# What does the tRNA-binding arm of a bacterial valyl-tRNA synthetase want from a nanobody?

Target sequence: MPLRELAAELYRLTRKVEDLEKRLAALGSAPSPERTTLEAELFQAKKDRDHLRKVLEAKKEKPLV

Starting nanobody sequence: EVQLVESGGGLVQAGDSLRLSCTASGRTKGLQLMAWFRQAPGKEREFVSVILWNSVETDYADSVRGRFSISADSAKNTVYLQMNSLKPEDTAVYYCAVVMDELDEEYGVEEFVIHWGQGTQVTVSS

Structure prediction before any mutation:
Amino acid sequence: MPLRELAAELYRLTRKVEDLEKRLAALGSAPSPERTTLEAELFQAKKDRDHLRKVLEAKKEKPLV
Amino acid sequence: EVQLVESGGGLVQAGDSLRLSCTASGRTKGLQLMAWFRQAPGKEREFVSVILWNSVETDYADSVRGRFSISADSAKNTVYLQMNSLKPEDTAVYYCAVVMDELDEEYGVEEFVIHWGQGTQVTVSS
């Protein structure tokens, strides 16, 4: 994965996580179908971000040739 | 706790050069990469360039490759974007961004966090 694609995806996913967290905070703590949907979207976005974090860590540990 | 300060924007003519700077200050431990994005009026923010922190690895969007150069001064926690052969389509607000590992004290785990600078306006007239 080229560094530009990795950087763009990390930034996109991080922005998505931040947006979802703000929307959940504005929604409040009461259970609702909307809250459940946002929580599922947040979980998936964090999972995708953590995958790209592992890709980045692999780049830092391997010397470039 | 980390602050990003961008500078170097301005109004220039097509063909001119500008050099942008972004300095990270405060709690900068865990910095993984620094990047430049830009946003033109009515458009989505788009990737410009990235440098892997403490590395020679850099990359660029195709629209700026060969004209822009990213570099870093690790001792000053500063990244630069040298912009040569500027075109009117390069007109945008340029944002510095950093991706860092930060400890989430509530849950005791490290998370990737992105911090954005305030943006600096670059205007290129024909």
């Amino acid at each position: 994965m080229p560094l530009r694609e990795l950087a763009a995806e990390l930034y996109r996913l991080t922005r998505k996580v931040e947006d979802l967290e703000k929307r959940l905070a504005a929604l409040g703590s009461a259970p609702s179908p909307e809250r459940t949907t946002l929580e599922a979207e947040l979980f998936q976005a964090k999972k995708d971000r953590d995958h790209l974090r592992k890709v980045l860590e692999a780049k830092k540990e391997k010397p470039l040739v | 706790e980390v602050q990003l300060v961008e500078s170097g924007g301005g109004l220039v003519q097509a063909g001119d050069s500008l050099r942008l700077s972004c300095t990270a200050s405060g709690r900068t431990k865990g910095l993984q990469l620094m990047a430049w994005f830009r946003q033109a009026p009515g458009k989505e923010r788009e990737f410009v360039s990235v440098i892997l922190w403490n590395s020679v690895e850099t990359d660029y969007a195709d629209s700026v490759r060969g004209r822009f150069s990213i570099s870093a001064d690790s001792a000053k926690n500063t990244v630069y974007l040298q912009m040569n052969s500027l075109k009117p389509e390069d007109t945008a607000v340029y944002y510095c961004a950093v991706v860092m590992d930060e400890l989430d004290e509530e849950y005791g785990v490290e998370e990737f966090v992105i911090h954005w600078g305030q943006g600096t306006q670059v205007t290129v007239s024909s």

The target is the tRNA-binding arm domain of a bacterial valyl-tRNA synthetase, the enzyme that attaches valine to its tRNA. The binder is a nanobody, a single antibody domain that reaches its target mainly through three loops: CDR1, CDR2 and CDR3. Both chains are numbered sequentially from their first residue.

The site lies across two helical stretches of the target. One runs from about Leu3 to Arg15, the other from about Arg49 to Lys60. Together they offer a nonpolar surface (Leu3, Ala7, Leu10, Tyr11, Leu56) edged by positive charge (Arg4, Arg49, Arg53, Lys59, Lys60). The starting binder meets the nonpolar part with residues such as Leu33, Val50 and Phe112, and the positive part with Asp59, Glu57, Asp101, Glu110 and Glu111.

Every structure and every verdict below is a computer prediction; no experiment stands behind any of them. Each step tries one or more mutations on the incumbent, meaning the best design so far, and a variant replaces the incumbent only if it is predicted to bind better.

## 1. E111D

What is the expected binding outcome of E111D? The mutation is in CDR3 of the binder, where Glu111 forms a salt bridge with the target's Arg49. Aspartate has the same charge on a shorter side chain.

Result: Probably unchanged binding, so the incumbent stays. Asp111 still forms the salt bridge with target Arg49. The likely reason is simple: the negative charge is kept, and the lost length seems not to matter here.

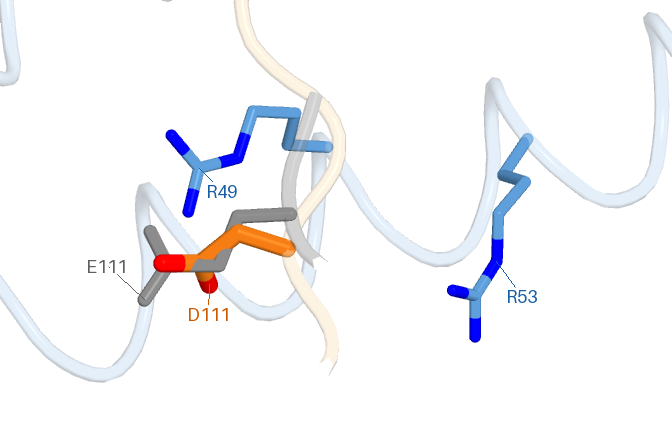
Close-up of E111D, with the old side chain in gray, the new one in orange and the target's Arg49 and Arg53 in blue. These views use one predicted model apiece and draw its polar contacts as dashes; only those that persist from model to model count as bonds in the text.

## 2. L33V + D59Y

How does the L33V + D59Y variant stack up against the incumbent on predicted binding? Leu33, in CDR1, rests against the target's Leu56. Asp59, in CDR2, does more: its side chain hydrogen-bonds to the backbone of target Leu3 and Arg4, touches both residues, and forms a salt bridge with Arg4.

Result: Far behind it, by prediction, and the incumbent stays. The model finds no reliable placement for this variant, so there are no new contacts to read. Tyrosine is neutral and cannot replace the salt bridge to Arg4, which may be part of the loss. The pair cannot say how much L33V adds.

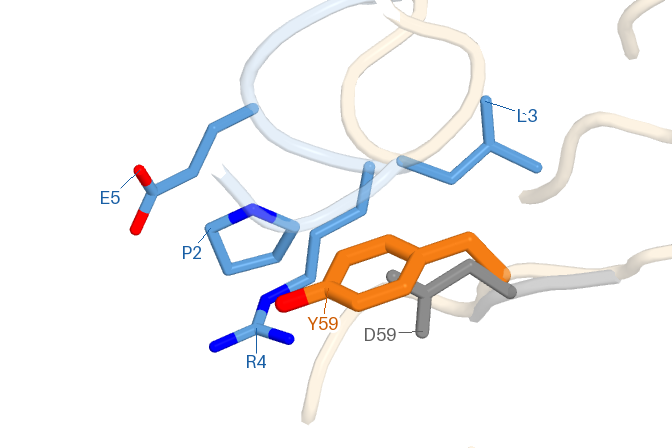
Close-up of D59Y, laid onto the earlier design's pose, with the target's Pro2, Leu3, Arg4 and Glu5.

## 3. E57D

Does the E57D variant hold on to the target more tightly? Glu57 of the binder, in CDR2, touches the target's Leu3 and forms a salt bridge with its Lys59. As in step 1, the mutation shortens an acidic side chain.

Result: Seemingly not; its predicted grip stays similar, and the incumbent is kept. This time the contacts do change. Asp57 has only a slight contact with target Leu3, and the salt bridge to Lys59 is gone. The inference is that this salt bridge contributes little to the predicted binding, at least while an acidic residue remains nearby.

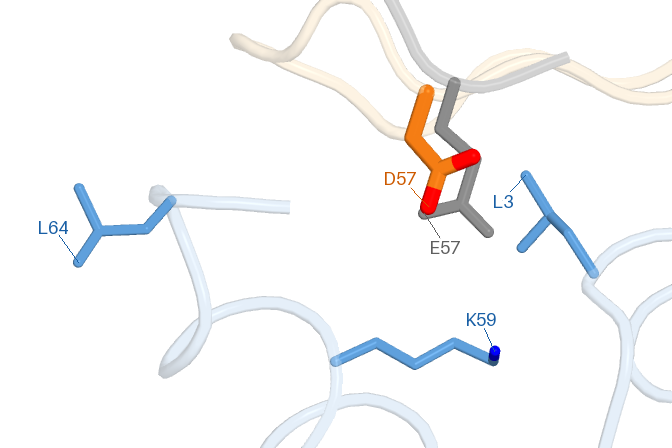
Close-up of E57D, with the target's Leu3, Lys59 and Leu64.

## 4. L52W + V98Y

If a bulky aromatic replaces a mid-sized nonpolar residue, does the binder become less sticky toward the target? Leu52, in CDR2, lies against the target's Leu56 and Lys60. Val98, in CDR3, has no steady contact with the target. L52W + V98Y enlarges both.

Result: Yes, much less sticky, by prediction, and the incumbent stays. No dependable pose emerges for the variant. Tryptophan is much larger than leucine and may not fit in the space Leu52 occupies, but V98Y changes at the same time, so the blame cannot be assigned.

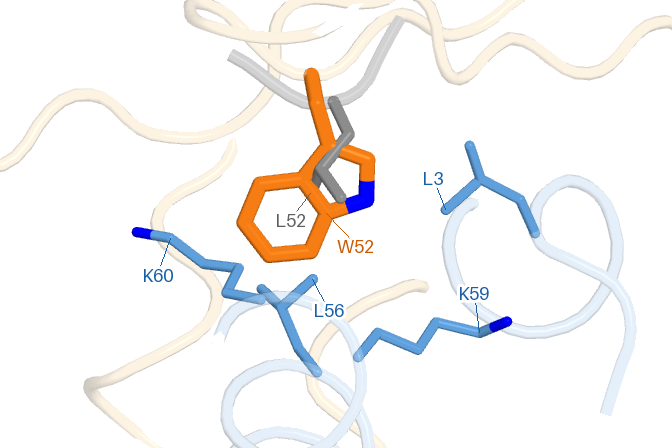
Close-up of L52W, laid onto the earlier design's pose, with the target's Leu3, Leu56, Lys59 and Lys60.

## 5. L33V + L52Q

What is the expected binding outcome of L33V + L52Q? In the incumbent, both of these binder leucines touch the target's Leu56, and Leu52 also touches Lys60. One mutation trims a nonpolar side chain; the other swaps a nonpolar side chain for a polar one.

Result: Probably strongly diminished binding, and the incumbent stays. Again the predicted pose is too uncertain to interpret. A plausible reason is that the pair weakens the nonpolar cover over target Leu56. Neither mutation is tested alone here, so their shares remain unknown.

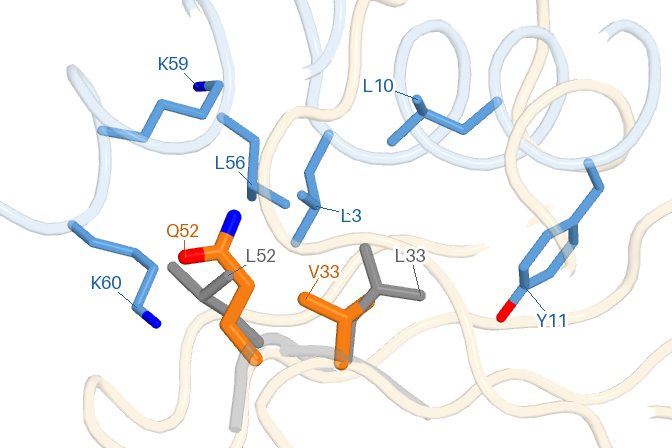
Close-up of L33V and L52Q, laid onto the earlier design's pose, with the target's Leu3, Leu10, Tyr11, Leu56, Lys59 and Lys60.

## 6. L33P + E57L

How does the L33P + E57L variant stack up against the incumbent on predicted binding? Leu33 sits against the target's Leu56, while Glu57 touches Leu3 and pairs with Lys59. The variant puts proline in CDR1 and a nonpolar side chain in place of the acid in CDR2.

Result: Far behind it, by prediction, and the incumbent stays. The model cannot settle on a binding pose. Proline restricts the backbone, which may disturb CDR1, and E57L removes a negative charge near target Lys59. Either could contribute, and this pair does not separate them.

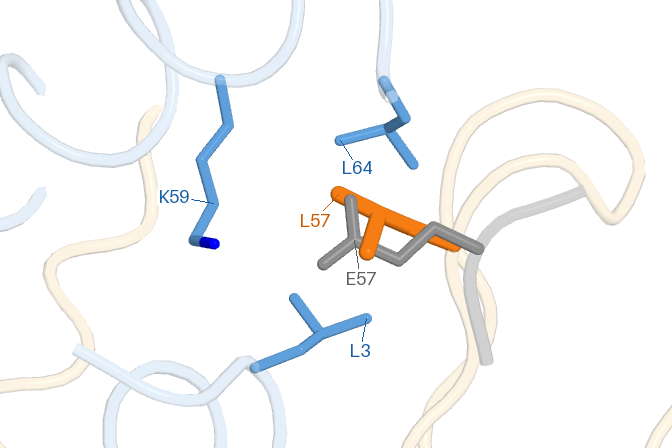
Close-up of E57L, laid onto the earlier design's pose, with the target's Leu3, Lys59 and Leu64.

## 7. D59P + V99T

Does the D59P + V99T variant hold on to the target more tightly? Asp59 of the binder holds the backbone of target Leu3 and Arg4 by hydrogen bonds and pairs with Arg4's charge. Val99, in CDR3, makes no steady contact with the target in the incumbent.

Result: Seemingly not; its predicted grip loosens greatly, and the incumbent stays. The variant has no well-defined pose. Proline has neither the charge nor the polar side chain that Asp59 uses, which probably matters, although V99T cannot be cleared on this evidence.

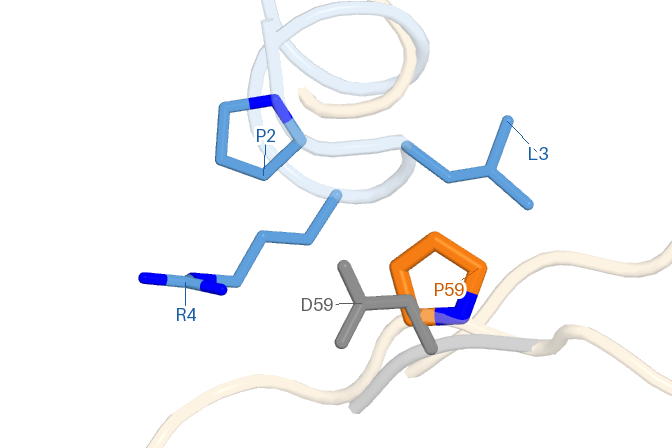
Close-up of D59P, laid onto the earlier design's pose, with the target's Pro2, Leu3 and Arg4.

## 8. D59I

With D59I alone, does the binder become less sticky toward the target? The residue is again Asp59, with its side-chain hydrogen bonds to the backbone of target Leu3 and Arg4 and its salt bridge to Arg4. Isoleucine is nonpolar and uncharged.

Result: Yes, far less sticky, by prediction, and the incumbent stays. No trustworthy pose is found. Because this is a single mutation, the loss belongs to position 59. The likely reason is that isoleucine can neither balance Arg4's positive charge nor make the side-chain hydrogen bonds.

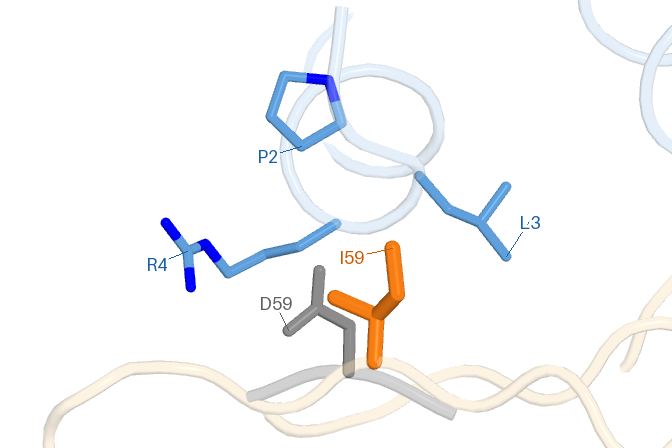
Close-up of D59I, with the target's Pro2, Leu3 and Arg4.

## 9. L52S + F112R

What is the expected binding outcome of L52S + F112R? Leu52 touches target Leu56 and Lys60. Phe112, in CDR3, touches target Leu10, Arg49, Arg53 and Leu56, and its backbone hydrogen-bonds to Arg49.

Result: Probably strongly diminished binding, and the incumbent stays. The predicted complex is not defined well enough to list contacts. F112R brings a positive charge toward target Arg49 and Arg53, which should repel it, while L52S gives up nonpolar surface. The two effects cannot be told apart here.

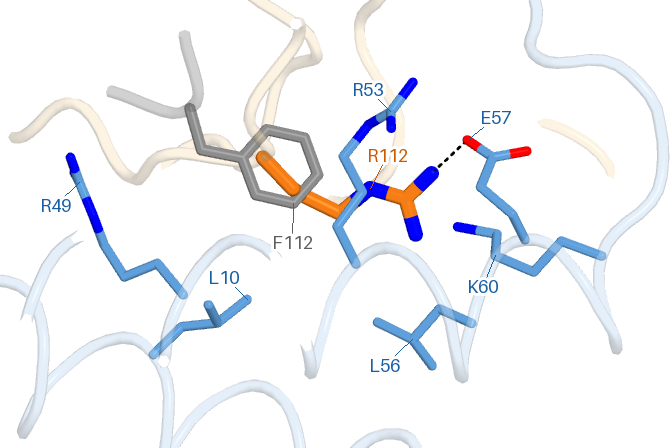
Close-up of F112R, with the target's Leu10, Arg49, Arg53, Leu56, Glu57 and Lys60.

## 10. E57W + E111D

How does the E57W + E111D variant stack up against the incumbent on predicted binding? Glu57 touches target Leu3 and pairs with Lys59; Glu111 pairs with Arg49. The first mutation replaces an acid with a large aromatic, and the second is the one from step 1.

Result: Behind it, by prediction, and the incumbent stays. No firm pose is available. E111D alone is roughly level in step 1, so suspicion falls on E57W, which removes the negative charge and adds bulk. A combined effect remains possible.

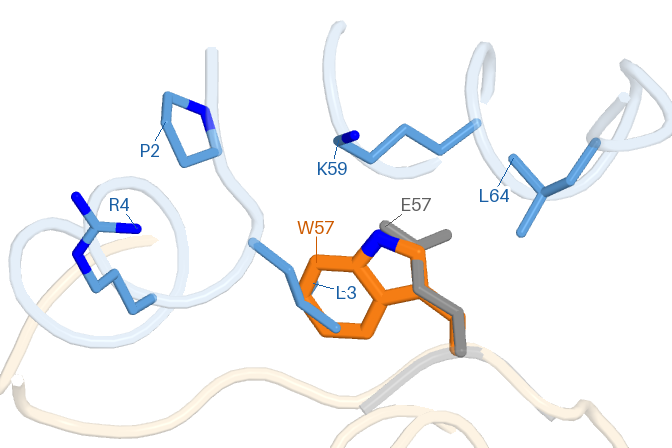
Close-up of E57W, laid onto the earlier design's pose, with the target's Pro2, Leu3, Arg4, Lys59 and Leu64.

## 11. E111Y

Does the E111Y variant hold on to the target more tightly? Glu111 has its salt bridge with target Arg49. Here the negative charge is removed altogether, and an aromatic side chain takes its place.

Result: Seemingly not; its predicted grip stays similar, and the incumbent is kept. Tyr111 makes no steady contact with the target. Together with step 1, this suggests that the salt bridge to Arg49 adds little to the predicted binding.

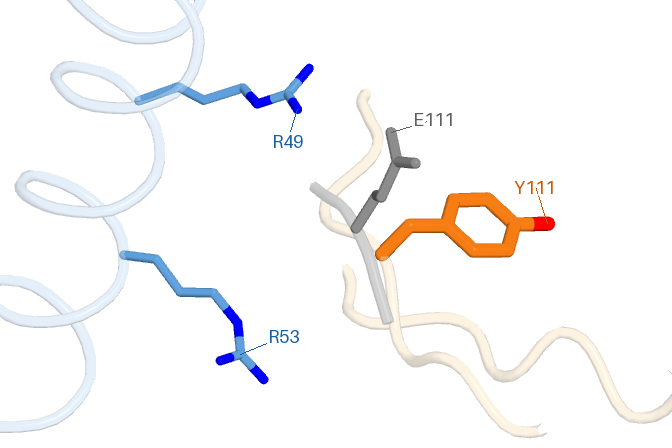
Close-up of E111Y, with the target's Arg49 and Arg53.

## 12. L31I + E110L

With L31I + E110L, does the binder become less sticky toward the target? Leu31, in CDR1, has no steady contact with the target. Glu110, in CDR3, forms a salt bridge with target Arg53, and its backbone hydrogen-bonds to the same residue.

Result: No, it becomes stickier, by prediction. The variant is the new incumbent, and both mutations carry forward. Leu110 still touches target Arg53, now without the salt bridge or the hydrogen bond, and Ile31 still makes no steady contact. These contacts do not explain the gain, and the pair does not show which mutation brings it.

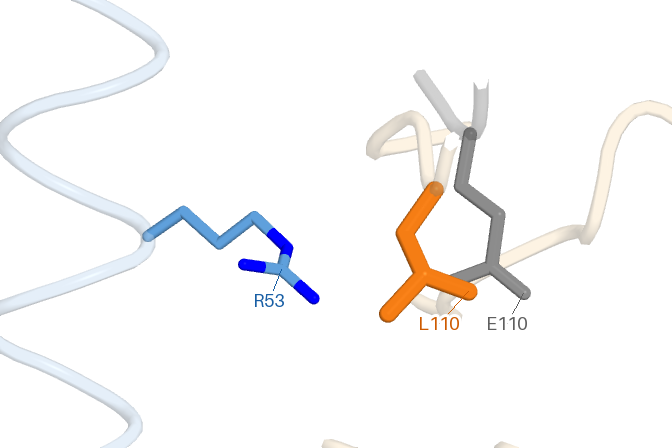
Close-up of E110L, with the target's Arg53.

## 13. E57V + D101S

What is the expected binding outcome of E57V + D101S on the new incumbent? Binder Glu57 touches target Leu3 and pairs with Lys59. Asp101, in CDR3, pairs with target Arg53, though it also lies near the target's own Glu57, which has the same charge.

Result: Probably strongly diminished binding, and the incumbent stays. Val57 makes only slight contact with target Leu3, Pro63 and Leu64, and Ser101 makes no steady contact. The variant removes two negative charges facing a positive surface, a likely cause, but the share of each is unknown.

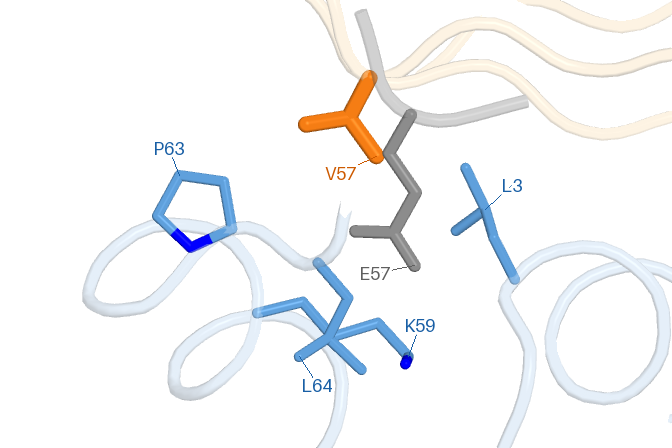
Close-up of E57V, with the target's Leu3, Lys59, Pro63 and Leu64.

## 14. L33V + D59I

How does the L33V + D59I variant stack up against the incumbent on predicted binding? Leu33 still rests on target Leu56, and Asp59 still holds Leu3 and Arg4 through hydrogen bonds and charge. The variant joins a small trim in CDR1 to the swap from step 8.

Result: Far behind it, by prediction, and the incumbent stays. No reliable pose results. D59I alone is enough for a large predicted loss in step 8, so the same missing charge probably acts here. Whatever L33V does is hidden beneath it.

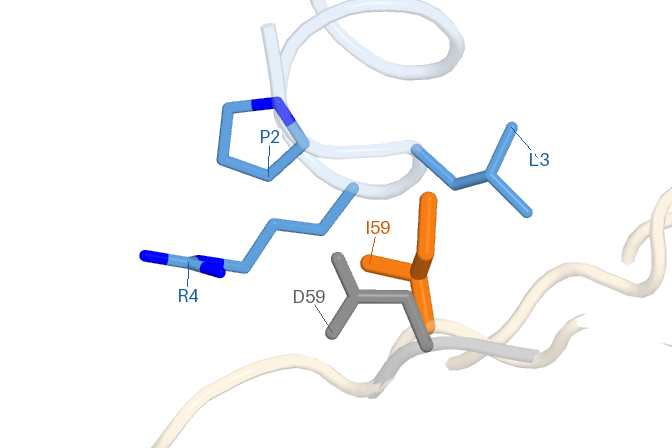
Close-up of D59I, laid onto the earlier design's pose, with the target's Pro2, Leu3 and Arg4.

## 15. L52F

Does the L52F variant hold on to the target more tightly? In this incumbent, Leu52 has only light contact with target Leu3, Leu56, Lys59 and Lys60. Phenylalanine is also nonpolar, but larger and aromatic.

Result: Seemingly not; its predicted grip loosens greatly, and the incumbent stays. The variant's pose is not dependable. As a single mutation, it ties the loss to position 52. The extra size may not fit, though contacts this light do not explain so large a drop.

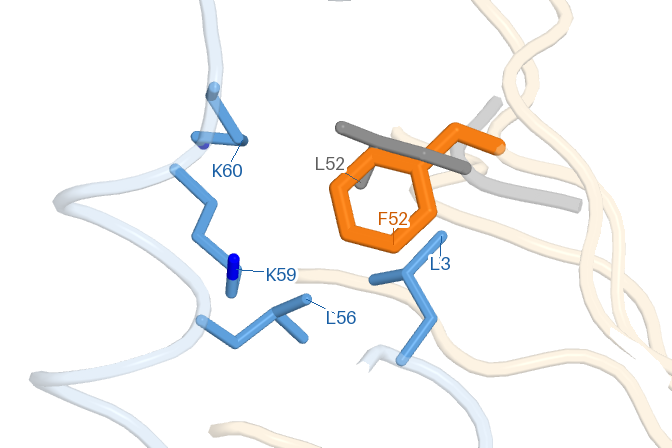
Close-up of L52F, with the target's Leu3, Leu56, Lys59 and Lys60.

## 16. F112L

With F112L, does the binder become less sticky toward the target? Phe112 now touches target Leu10, Arg53 and Leu56. The mutation keeps the side chain nonpolar but makes it smaller and removes the aromatic ring.

Result: No, it becomes much stickier, by prediction. The variant is the new incumbent, and F112L carries forward. Leu112 touches the same three target residues, so the contacts do not explain the size of the gain. A smaller nonpolar side chain may simply fit better there.

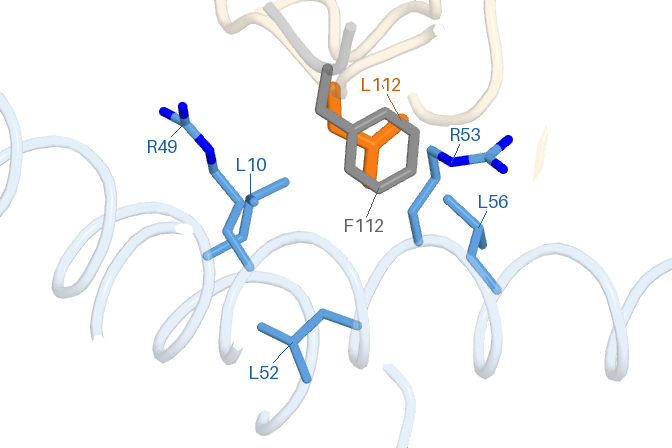
Close-up of F112L, with the target's Leu10, Arg49, Leu52, Arg53 and Leu56.

## 17. V99W + L110K

What is the expected binding outcome of V99W + L110K? Val99 now touches target Leu10, and Leu110 touches Arg53. One mutation adds a large aromatic side chain, the other a positive charge.

Result: Probably diminished binding, and the incumbent stays. Trp99 reaches both Ala7 and Leu10 of the target, and Lys110 still touches Arg53, but binder Ile114 loses its contact with Leu10. Placing lysine beside a positively charged arginine is unfavorable and may contribute; the pair leaves the role of Trp99 open.

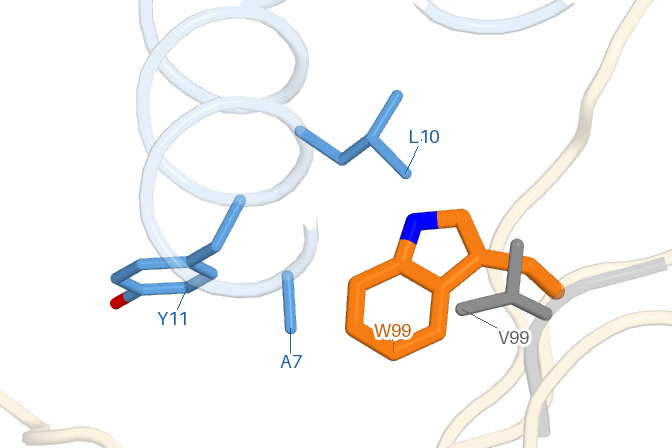
Close-up of V99W, with the target's Ala7, Leu10 and Tyr11.

## 18. Q32G + V99I

How does the Q32G + V99I variant stack up against the incumbent on predicted binding? Gln32, in CDR1, touches target Leu56 and Lys60 and hydrogen-bonds to Lys60. Val99 touches Leu10. One mutation removes a side chain; the other slightly enlarges a nonpolar one.

Result: Ahead of it, by prediction. The variant becomes the incumbent, with both mutations carried forward. Gly32 has only slight contact with Leu56 and Lys60, while Ile99 keeps its contact with Leu10. Elsewhere, binder Leu33 gains contact with target Leu6, and Asp101 with Arg53. These gains may outweigh the lost hydrogen bond, but the pair does not show which mutation matters more.

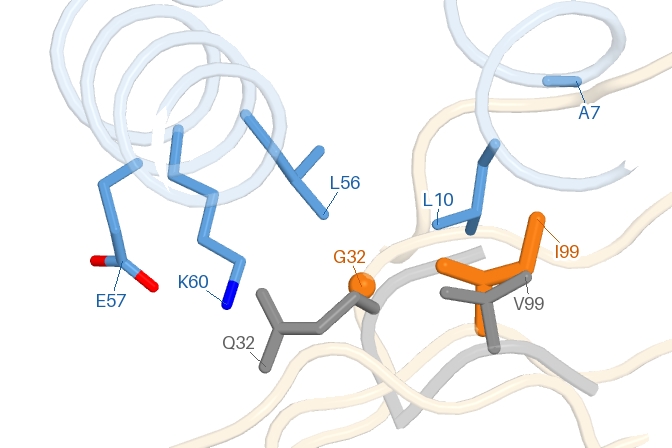
Close-up of Q32G and V99I, with the target's Ala7, Leu10, Leu56, Glu57 and Lys60.

## The overall best design

The best design is the one from step 18. It carries L31I, Q32G, V99I, E110L and F112L, and is predicted to bind far better than the starting nanobody.

Final nanobody sequence: EVQLVESGGGLVQAGDSLRLSCTASGRTKGIGLMAWFRQAPGKEREFVSVILWNSVETDYADSVRGRFSISADSAKNTVYLQMNSLKPEDTAVYYCAVIMDELDEEYGVLELVIHWGQGTQVTVSS

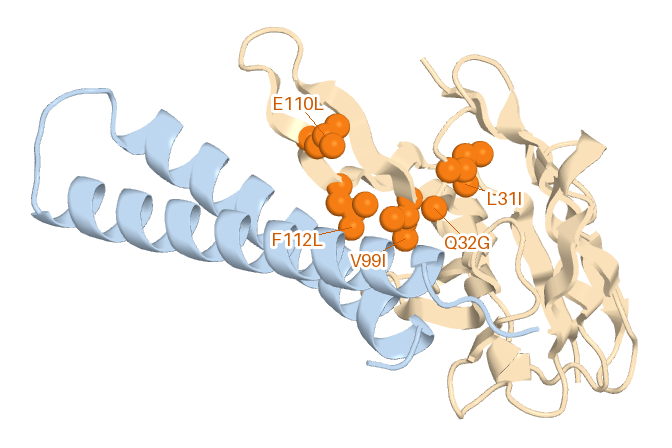
The whole final complex, with the target in pale blue, the binder in pale orange and the side chains that differ from the start as orange spheres.

## What does this target want from a binder?

The predictions favor an acidic side chain at binder position 59, facing target Leu3 and Arg4. Asp59 is the clearest anchor: isoleucine alone brings a large predicted loss, and every variant that replaces Asp59 falls far behind.

They also favor leucine at position 52. Phenylalanine alone is far worse, and tryptophan, glutamine and serine fare badly too, though each comes with a second mutation. Leu33 is best kept as well, but with less certainty, since valine and proline are tried there only in company.

In CDR3, the predictions favor modest nonpolar side chains against target Leu10, Arg53 and Leu56. Leucine at 112 is strongly preferred to phenylalanine. Isoleucine at 99 and leucine at 110 belong to improved designs, but each arrives with a partner. Arginine at 112 and lysine at 110 appear in weaker variants, again with partners, so adding positive charge near Arg49 and Arg53 looks unwise.

Salt bridges are not equally valuable here. Position 111 tolerates aspartate or tyrosine, and the design improves when Glu110 is replaced alongside L31I. Position 57 accepts aspartate, while its uncharged replacements all appear in weaker pairs, so an acid there is the cautious choice. Asp101 also seems worth keeping, on the evidence of one pair.

Several framework and CDR2 residues complete the final interface without being tested: Phe37, Arg45 and Trp116 touch target Tyr11, Glu44 pairs with Arg15, and Phe47 and Val50 cover Ala7. Leaving them alone is prudent. In short, the predictions favor a firm acidic hold on Arg4, compact nonpolar side chains between the helices, and no bulky or positively charged additions where these variants falter.